# Side-chain changes in a nanobody against a Paenibacillus chitinolyticus mRNA interferase

The site on this mRNA interferase from Paenibacillus chitinolyticus is chemically mixed. Valine, isoleucine, leucine and proline side chains from strands and loops lie close to serines, charged residues and exposed backbone. A binder has to cover nonpolar surface while leaving polar groups either paired or in contact with water.

Target sequence: MTQKVEVNRGEVWTVRLDGNVGSEQGGIRPCVIISNQKGNKFGTTVIVAAISSQIQKAKLPTHVVLEGGVDGVLLDSVVMLEQVRTVDKSRLINKVAELSSDVMQKVTQAHKISCADMFN

Starting nanobody: QVQLVESGGGLVQPGGSLRLSCAASGFTFRRYDMNWVRQPPGKGLEWVSGIDRLFLGTTYADSVEGRFTIIRDNDKKMVYLQMTSLKTEDTAVYYCARYLDGDPDSELDHEGQGTQVTVSS

Co-folded model of the target and the binder:
């Protein structure tokens, strides 16, 4: 049964990103909720950013590093703001962590960068 | 060499319980998502459960949710599957599994020899 609980910006959830709900074994990934609280409260969807443990050698301005041992993450990892997706709340499986406000400010800046046009 | 060694299977009556174990060696265990998959008689492999490396988030196939619990112990390099309320349709060879990039949609990277679970009256 799908849990219908409060979903908040900065929470990390296990999310089913690909495939049908149920028996499918699609891309299940930890993701951070980046949608604003009004959308989270009143909408049927949320916006998420994927978290990867595949350590990036290049530092992109759309990446936010999560330090292993902080905020419930066990290994160094990266939030990838160039890989955002709107998902139905039914794709949210379990809340597993919550990122600090300091980290979420960096997430906001990285998201802003991912959407900006480049100008001379 | 990467090795995954499953144990703990057996014959059990419907409604019974078993705990499967998987001992991992030959790789940096804590850097991989770990999974259980199973092969029922005469069928292909089906995914059962997974536990991620970053947050220990657990996931389950609909058919086992609420009855099975996946656990990992990074210090001992072990994965467990606690099975309760077993049904005859849970009869299968159970494998501890690792996928190439930690995603069940990706190519199966390594699995053990499996452990047989038989649920019958």
């Amino acid at each position: 049964m799908t849990q219908k609980v409060e979903v908040n910006r900065g929470e990390v959830w296990t999310v089913r990103l690909d495939g049908n709900v149920g028996s499918e074994q699609g891309g299940i990934r930890p993701c951070v909720i980046i949608s604003n609280q009004k959308g989270n409260k009143f909408g049927t969807t949320v916006i998420v950013a994927a978290i990867s443990s595949q350590i990036q050698k290049a530092k992109l301005p759309t990446h936010v590093v999560l330090e292993g041992g902080v905020d419930g993450v066990l290994l160094d990892s990266v939030v990838m703001l160039e890989q955002v997706r709107t998902v139905d709340k039914s794709r949210l499986i379990n809340k597993v962590a919550e990122l600090s406000s300091d980290v979420m400010q960096k997430v906001t800046q990285a998201h802003k960068i991912s959407c900006a046009d480049m100008f001379n | 060499q990467v090795q995954l060694v499953e144990s703990g299977g057996g014959l059990v009556q419907p409604g019974g319980s078993l705990r499967l174990s998987c001992a991992a060696s030959g790789f940096t265990f804590r850097r991989y998502d770990m999974n259980w998959v199973r092969q029922p008689p005469g069928k292909g492999l089906e995914w059962v459960s997974g536990i991620d490396r970053l947050f220990l988030g657990t996931t389950y196939a609909d058919s086992v949710e609420g009855r099975f619990t996946i656990i990992r112990d990074n210090d001992k390099k072990m994965v467990y599957l606690q099975m309760t309320s077993l049904k005859t349709e849970d009869t299968a060879v159970y494998y501890c599994a690792r996928y190439l990039d930690g995603d069940p949609d990706s190519e199966l990277d390594h699995e053990g020899q499996g452990t047989q679970v038989t649920v019958s009256s």

All structures and binding effects here come from a structure prediction model, so they are presumably sensible estimates but are not measurements. Residues are numbered sequentially along each chain, without an antibody numbering scheme.

In the starting complex, binder R30 and residues 53 to 56 meet a surface that includes the target loop from G72 to L75. Binder T58 and T59 reach target N94 and I28, respectively. Binder D103 forms a salt bridge with target R29, and binder D105 hydrogen-bonds to the backbone of target G27. Each mutant is made from, and compared with, the best design so far, called the template.

Mutant 1. F55V has a strongly negative predicted effect. In the template, binder F55 lies against target V12, P30, I51, G72, V73, V96 and A97, a nonpolar cluster drawn from strands and a loop. With valine, the model cannot place the binder reliably. The short, branched side chain probably leaves much of that surface uncovered.

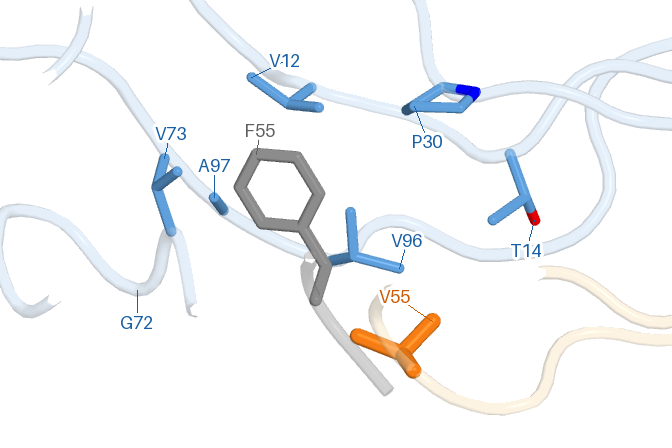
F55V near target V12, P30, V73 and V96, with the old side chain gray, the new one orange and target residues blue. Here and below, any dashes link polar atoms that lie close in one sampled model; the text follows the consensus of the predictions, so the two can differ.

Mutant 2. With L54M, predicted affinity decreases. Binder L54 contacts target I51, S53, V73, L75 and S77, and its backbone hydrogen-bonds to that of target L74. The mutant has no dependable binding geometry. Methionine is also nonpolar, so the loss may reflect its unbranched shape and greater flexibility.

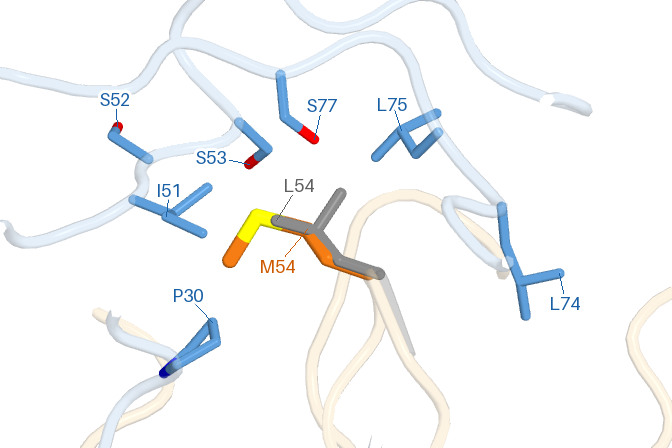
L54M with target I51, S53, L74, L75 and S77.

Mutant 3. L54D/D105K lowers predicted affinity sharply. It puts a carboxylate where leucine meets target I51, V73 and L75, and reverses the charge of the residue beside target G26 and G27. No reliable complex emerges. Burying aspartate is a plausible cost, but the effects of the two changes cannot be separated.

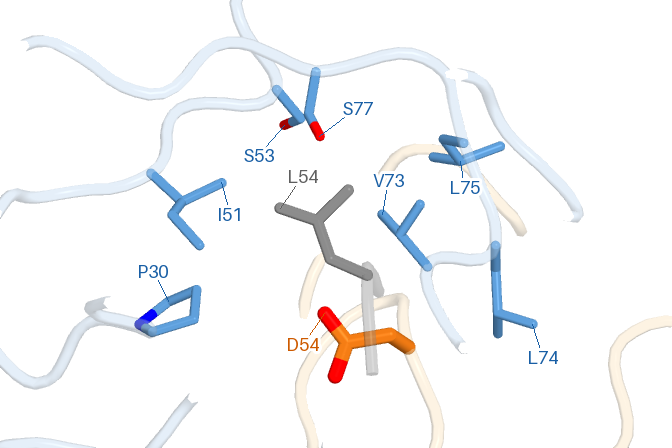
L54D, laid onto the template's pose, with target I51, V73, L74 and L75.

Mutant 4. For Y99R, the predicted effect is positive. Neither tyrosine nor arginine makes a persistent target contact from this position in the binder's third variable loop, CDR3. Nearby, binder D101 gains a hydrogen bond to target S53, while binder D103 loses its salt bridge to target R29. The benefit may be indirect, through the way the loop sits. This mutant becomes the template.

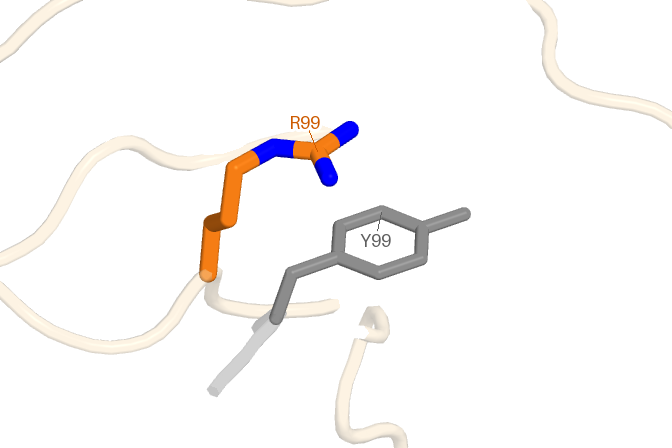
Y99R, with no target residue close enough to be drawn.

Mutant 5. R53K/T59V increases predicted affinity. Lysine stays against target L75 but lacks arginine's hydrogen bond to target S53. Valine meets target I28 and I93, as threonine does in the template, and may suit these isoleucines better because a methyl replaces the hydroxyl. The binder also shifts: its L54 gains contact with target I51, and a backbone hydrogen bond from its Y60 to target R16 appears as the one from its T58 to target N94 disappears. Neither change can be credited alone, and both enter the template.

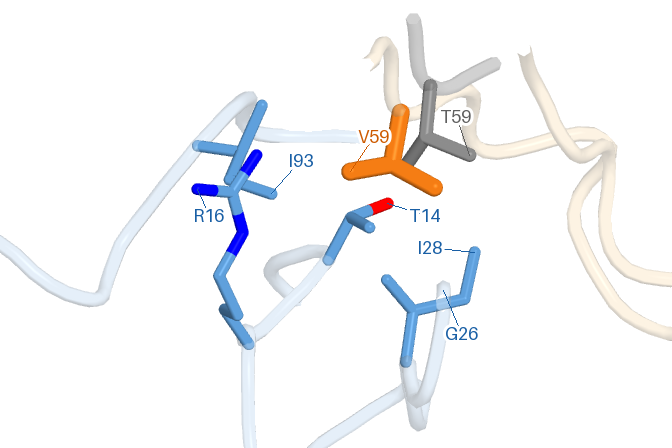
T59V with target T14, R16, I28 and I93.

Mutant 6. T58K leaves predicted affinity essentially unchanged. Either side chain only grazes target T14, I93 and N94, which suggests that lysine can keep its charge in solvent. The hydrogen bond between binder D101 and target S53 is lost without evident cost. The template keeps T58.

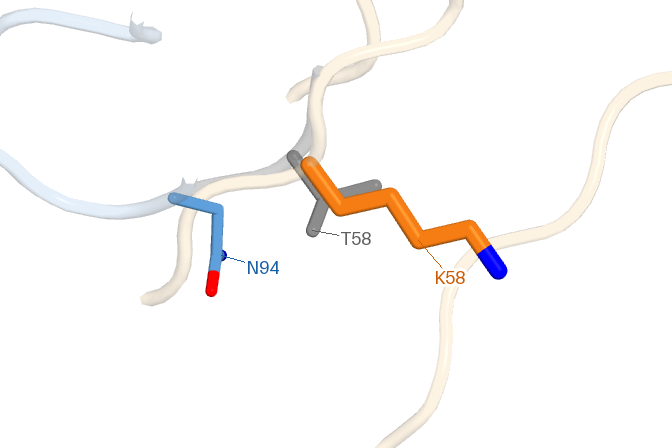
T58K beside target N94.

Mutant 7. The predicted effect of the reversion R99Y is neutral. Binder R99 now skims target Q25, G26 and G27, whereas tyrosine makes no lasting contact. The mutant loses hydrogen bonds from binder Y60 and D101, but regains the one from binder T58 to target N94 and brings binder P104 against target R29. These exchanges may cancel, and arginine's earlier advantage appears to depend on the surrounding sequence. R99 stays in the template.

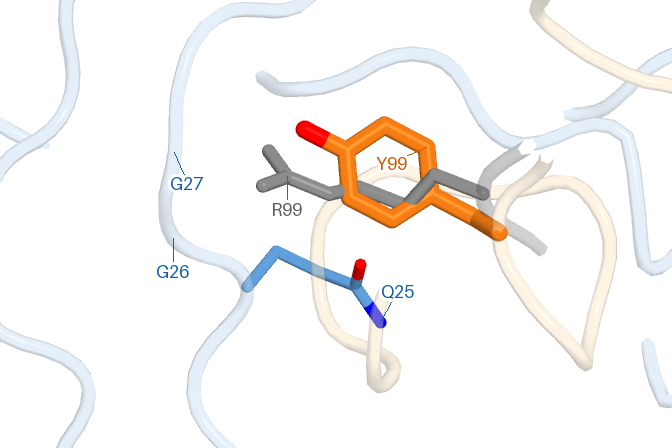
R99Y with target Q25, G26 and G27.

Mutant 8. F55M causes a large decrease in predicted affinity. Methionine still reaches target V12, P30, V73 and V96, but not I51, G72 or A97, and neighbouring binder L54 loses contact with target V73. Together with F55V, this suggests that nonpolar character is insufficient and that the cluster favors the breadth of an aromatic ring.

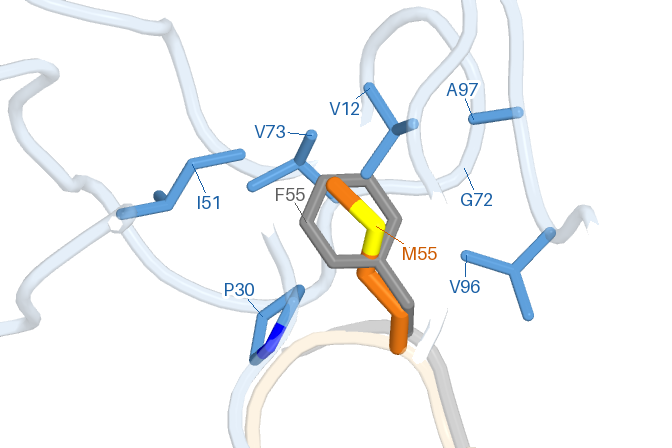
F55M among target V12, P30, I51, G72, V73, V96 and A97.

Mutant 9. With L54W/F55L, the predicted effect is strongly negative. The template's L54 fits among target P30, I51, S52, V73, L75 and S77, next to the cluster covered by binder F55. The mutant's placement is uncertain. Tryptophan may crowd the first site while leucine underfills the second, although neither change is tested alone.

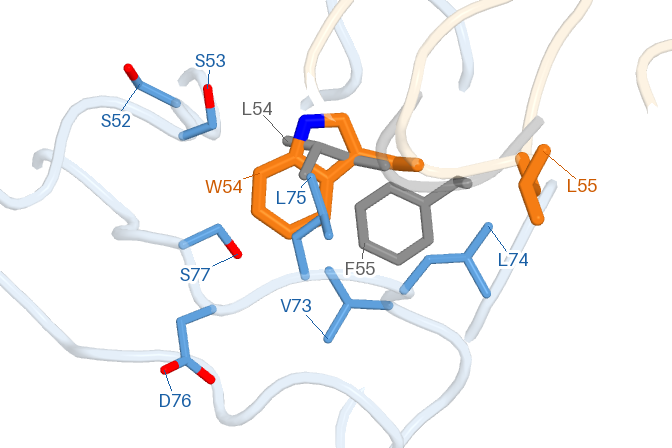
L54W/F55L, laid onto the template's pose, with target S52, S53 and V73 to S77.

Mutant 10. D52R greatly decreases predicted affinity. Binder D52 makes only marginal contact with target T14, I28 and P30, yet with arginine the model finds no convincing arrangement of the chains. The added bulk, the reversed charge or a disturbance of the binder loop carrying L54 and F55 could be responsible.

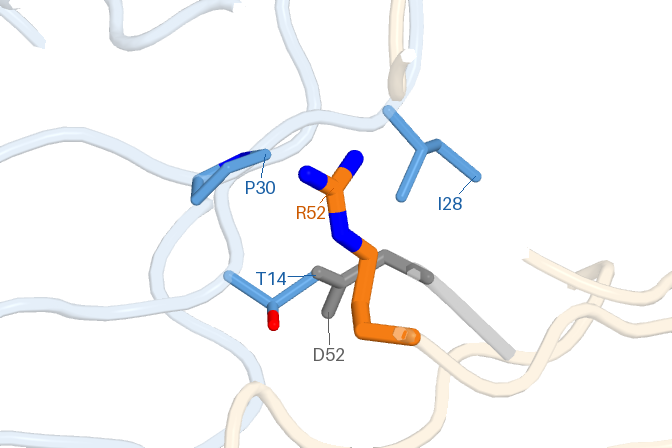
D52R with target T14, I28 and P30.

Mutant 11. L56G has a negative predicted effect. Leucine rests against target L74, which glycine scarcely reaches, and binder L54 trades contact with target V73 for target S53. Removing the side chain probably both sacrifices a nonpolar contact and loosens the loop.

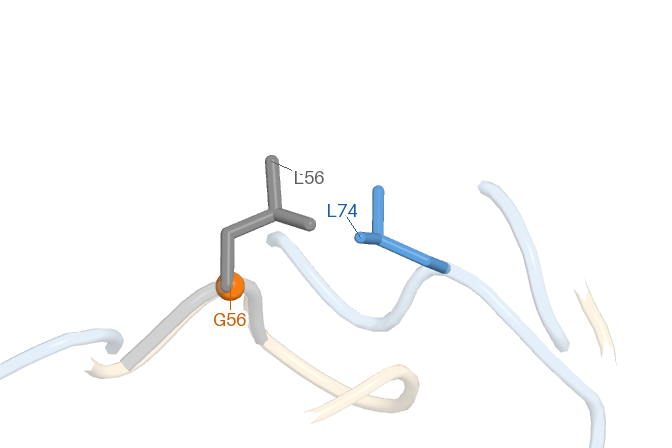
L56G beside target L74.

Mutant 12. For K53P/V59T, predicted affinity decreases. Lysine's contact with target L75 gives way to slight contact between proline and target S53, L74 and L75, while threonine still meets target I28 and I93. New interactions of binder R31 and L54 with target S53, and of binder D101 with target S52, do not compensate. Proline's restricted backbone, its shorter reach or the restored hydroxyl may each contribute.

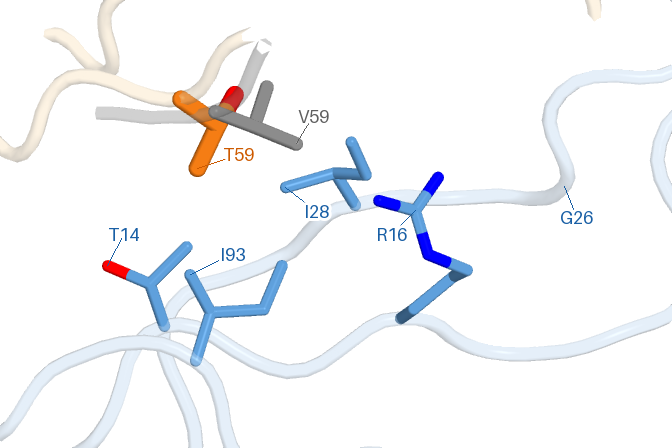
V59T with target T14, R16, I28 and I93.

Mutant 13. D52M produces a steep fall in predicted affinity. Methionine settles against target T14, R29 and P30, making closer contact than aspartate does. Elsewhere, binder L54 separates from target V73, and binder Y60 loses its backbone hydrogen bond as binder T58 regains its own. Since D52R also fares poorly, the missing carboxylate may matter more than the added packing.

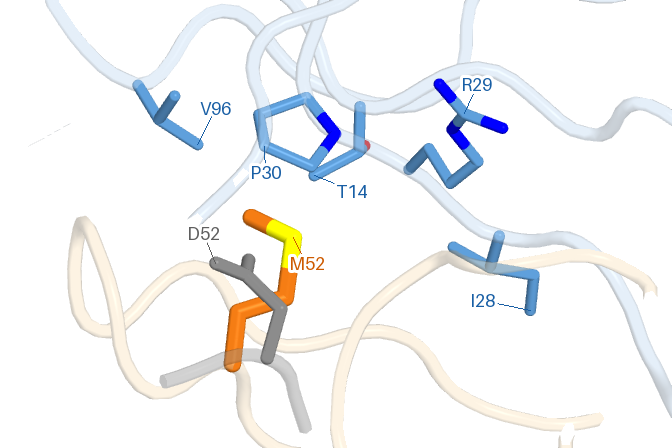
D52M with target T14, I28, R29 and P30.

Mutant 14. The predicted effect of L54Y is strongly negative. Leucine combines packing around target I51, V73 and L75 with a backbone hydrogen bond to target L74, whereas tyrosine yields no trustworthy complex. Its rigid, hydroxyl-bearing ring is probably a poor match for this space.

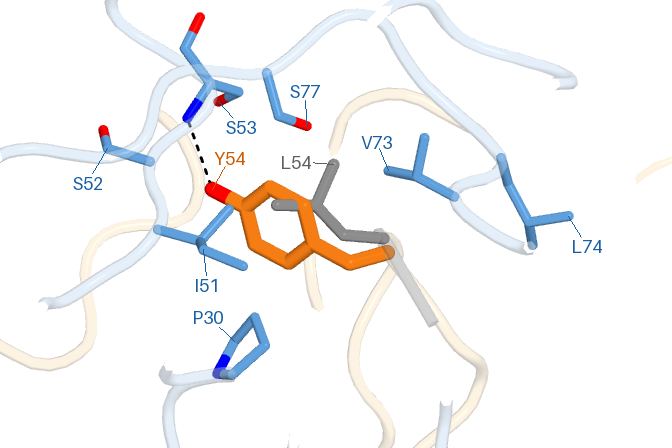
L54Y among target P30, I51, S53, V73 and S77.

Mutant 15. G57A decreases predicted affinity. Glycine lies at the fringe of target T14, I28 and V96, and alanine remains only lightly in touch with T14 and V96. Binder L54, however, loses contact with target P30 and I51. The added methyl may alter the loop's conformation enough to displace that leucine.

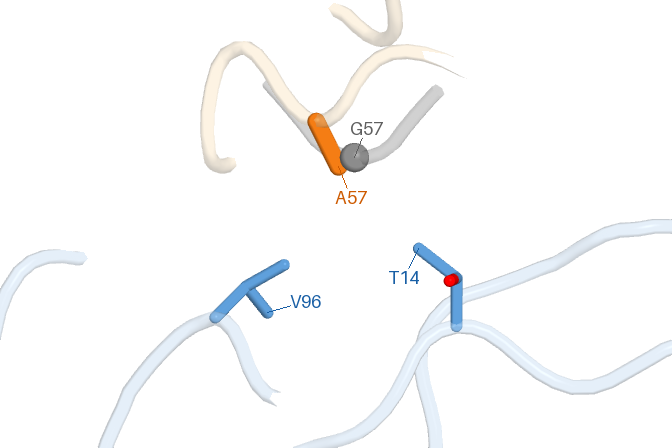
G57A with target T14 and V96.

Mutant 16. With L54K, predicted affinity drops sharply. Lysine preserves the backbone hydrogen bond to target L74 and lies along target P30, I51, S52 and S53, but loses target V73, L75 and S77. Binder D52 gains contact with target P30. The backbone bond evidently does not suffice, and a charged, unbranched chain seems ill suited to this largely nonpolar site.

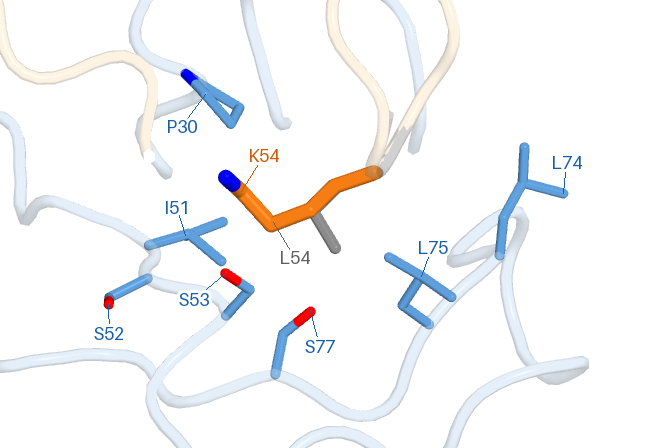
L54K with target P30, I51, S52, S53, L74 and L75.

Mutant 17. D52E has a positive predicted effect. Glutamate, longer by a methylene, rests against target I28 and P30, which aspartate only brushes. Binder L54 gains contact with target S53 and binder P104 with target R29, while the hydrogen bonds from binder Y60 and D101 are lost. Unlike arginine and methionine, glutamate adds reach while keeping the negative charge, a likely reason for the gain, although it forms no salt bridge with the target. The change is kept.

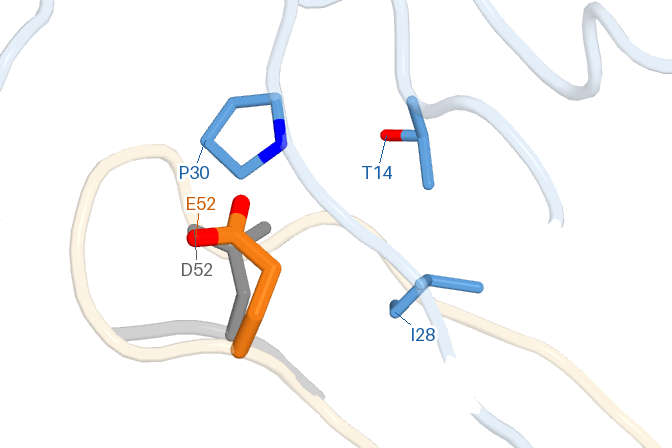
D52E with target T14, I28 and P30.

The best design overall is D52E/R53K/T59V/Y99R. Its predicted affinity is far higher than that of the starting nanobody, and its interface is modelled with confidence.

Final sequence: QVQLVESGGGLVQPGGSLRLSCAASGFTFRRYDMNWVRQPPGKGLEWVSGIEKLFLGTVYADSVEGRFTIIRDNDKKMVYLQMTSLKTEDTAVYYCARRLDGDPDSELDHEGQGTQVTVSS

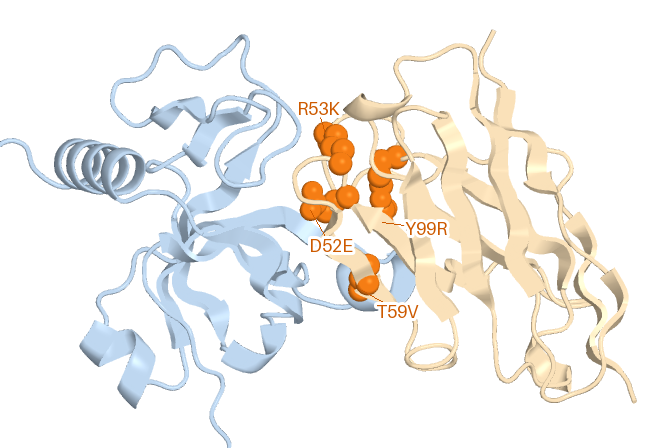
The final complex, with the target pale blue, the binder pale orange and the side chains that differ from the start as orange spheres.

Against this target, the predictions favor an interface built on binder L54 and F55. Position 54 calls for a branched, nonpolar side chain of leucine's size, set among target I51, V73 and L75, with its backbone paired to target L74. Position 55 does best with phenylalanine spanning the target cluster that includes V12, P30, V73 and V96. Binder L56 supports this core by covering target L74, and glycine is preferred to alanine at position 57.

Around the core, the predictions favor an acidic residue at binder position 52, with glutamate ahead of aspartate. Binder K53, against target L75, and binder V59, against target I28 and I93, are favored as a pair, and position 58 accepts threonine or lysine. In the final complex, binder W47 covers target E24 to G26, and binder P104 and D105 meet target L17. Binder R99 hydrogen-bonds to the backbone of target Q25 and G26, although its advantage over tyrosine appears in only one of the two backgrounds tested.

The predictions disfavor methionine, tyrosine or lysine at position 54, smaller nonaromatic residues at 55, removal of the side chain at 56, and arginine or methionine at 52. Peripheral hydrogen bonds come and go without tracking the outcome, so preserving the fit of the nonpolar core is expected to matter more than adding contacts at its edge.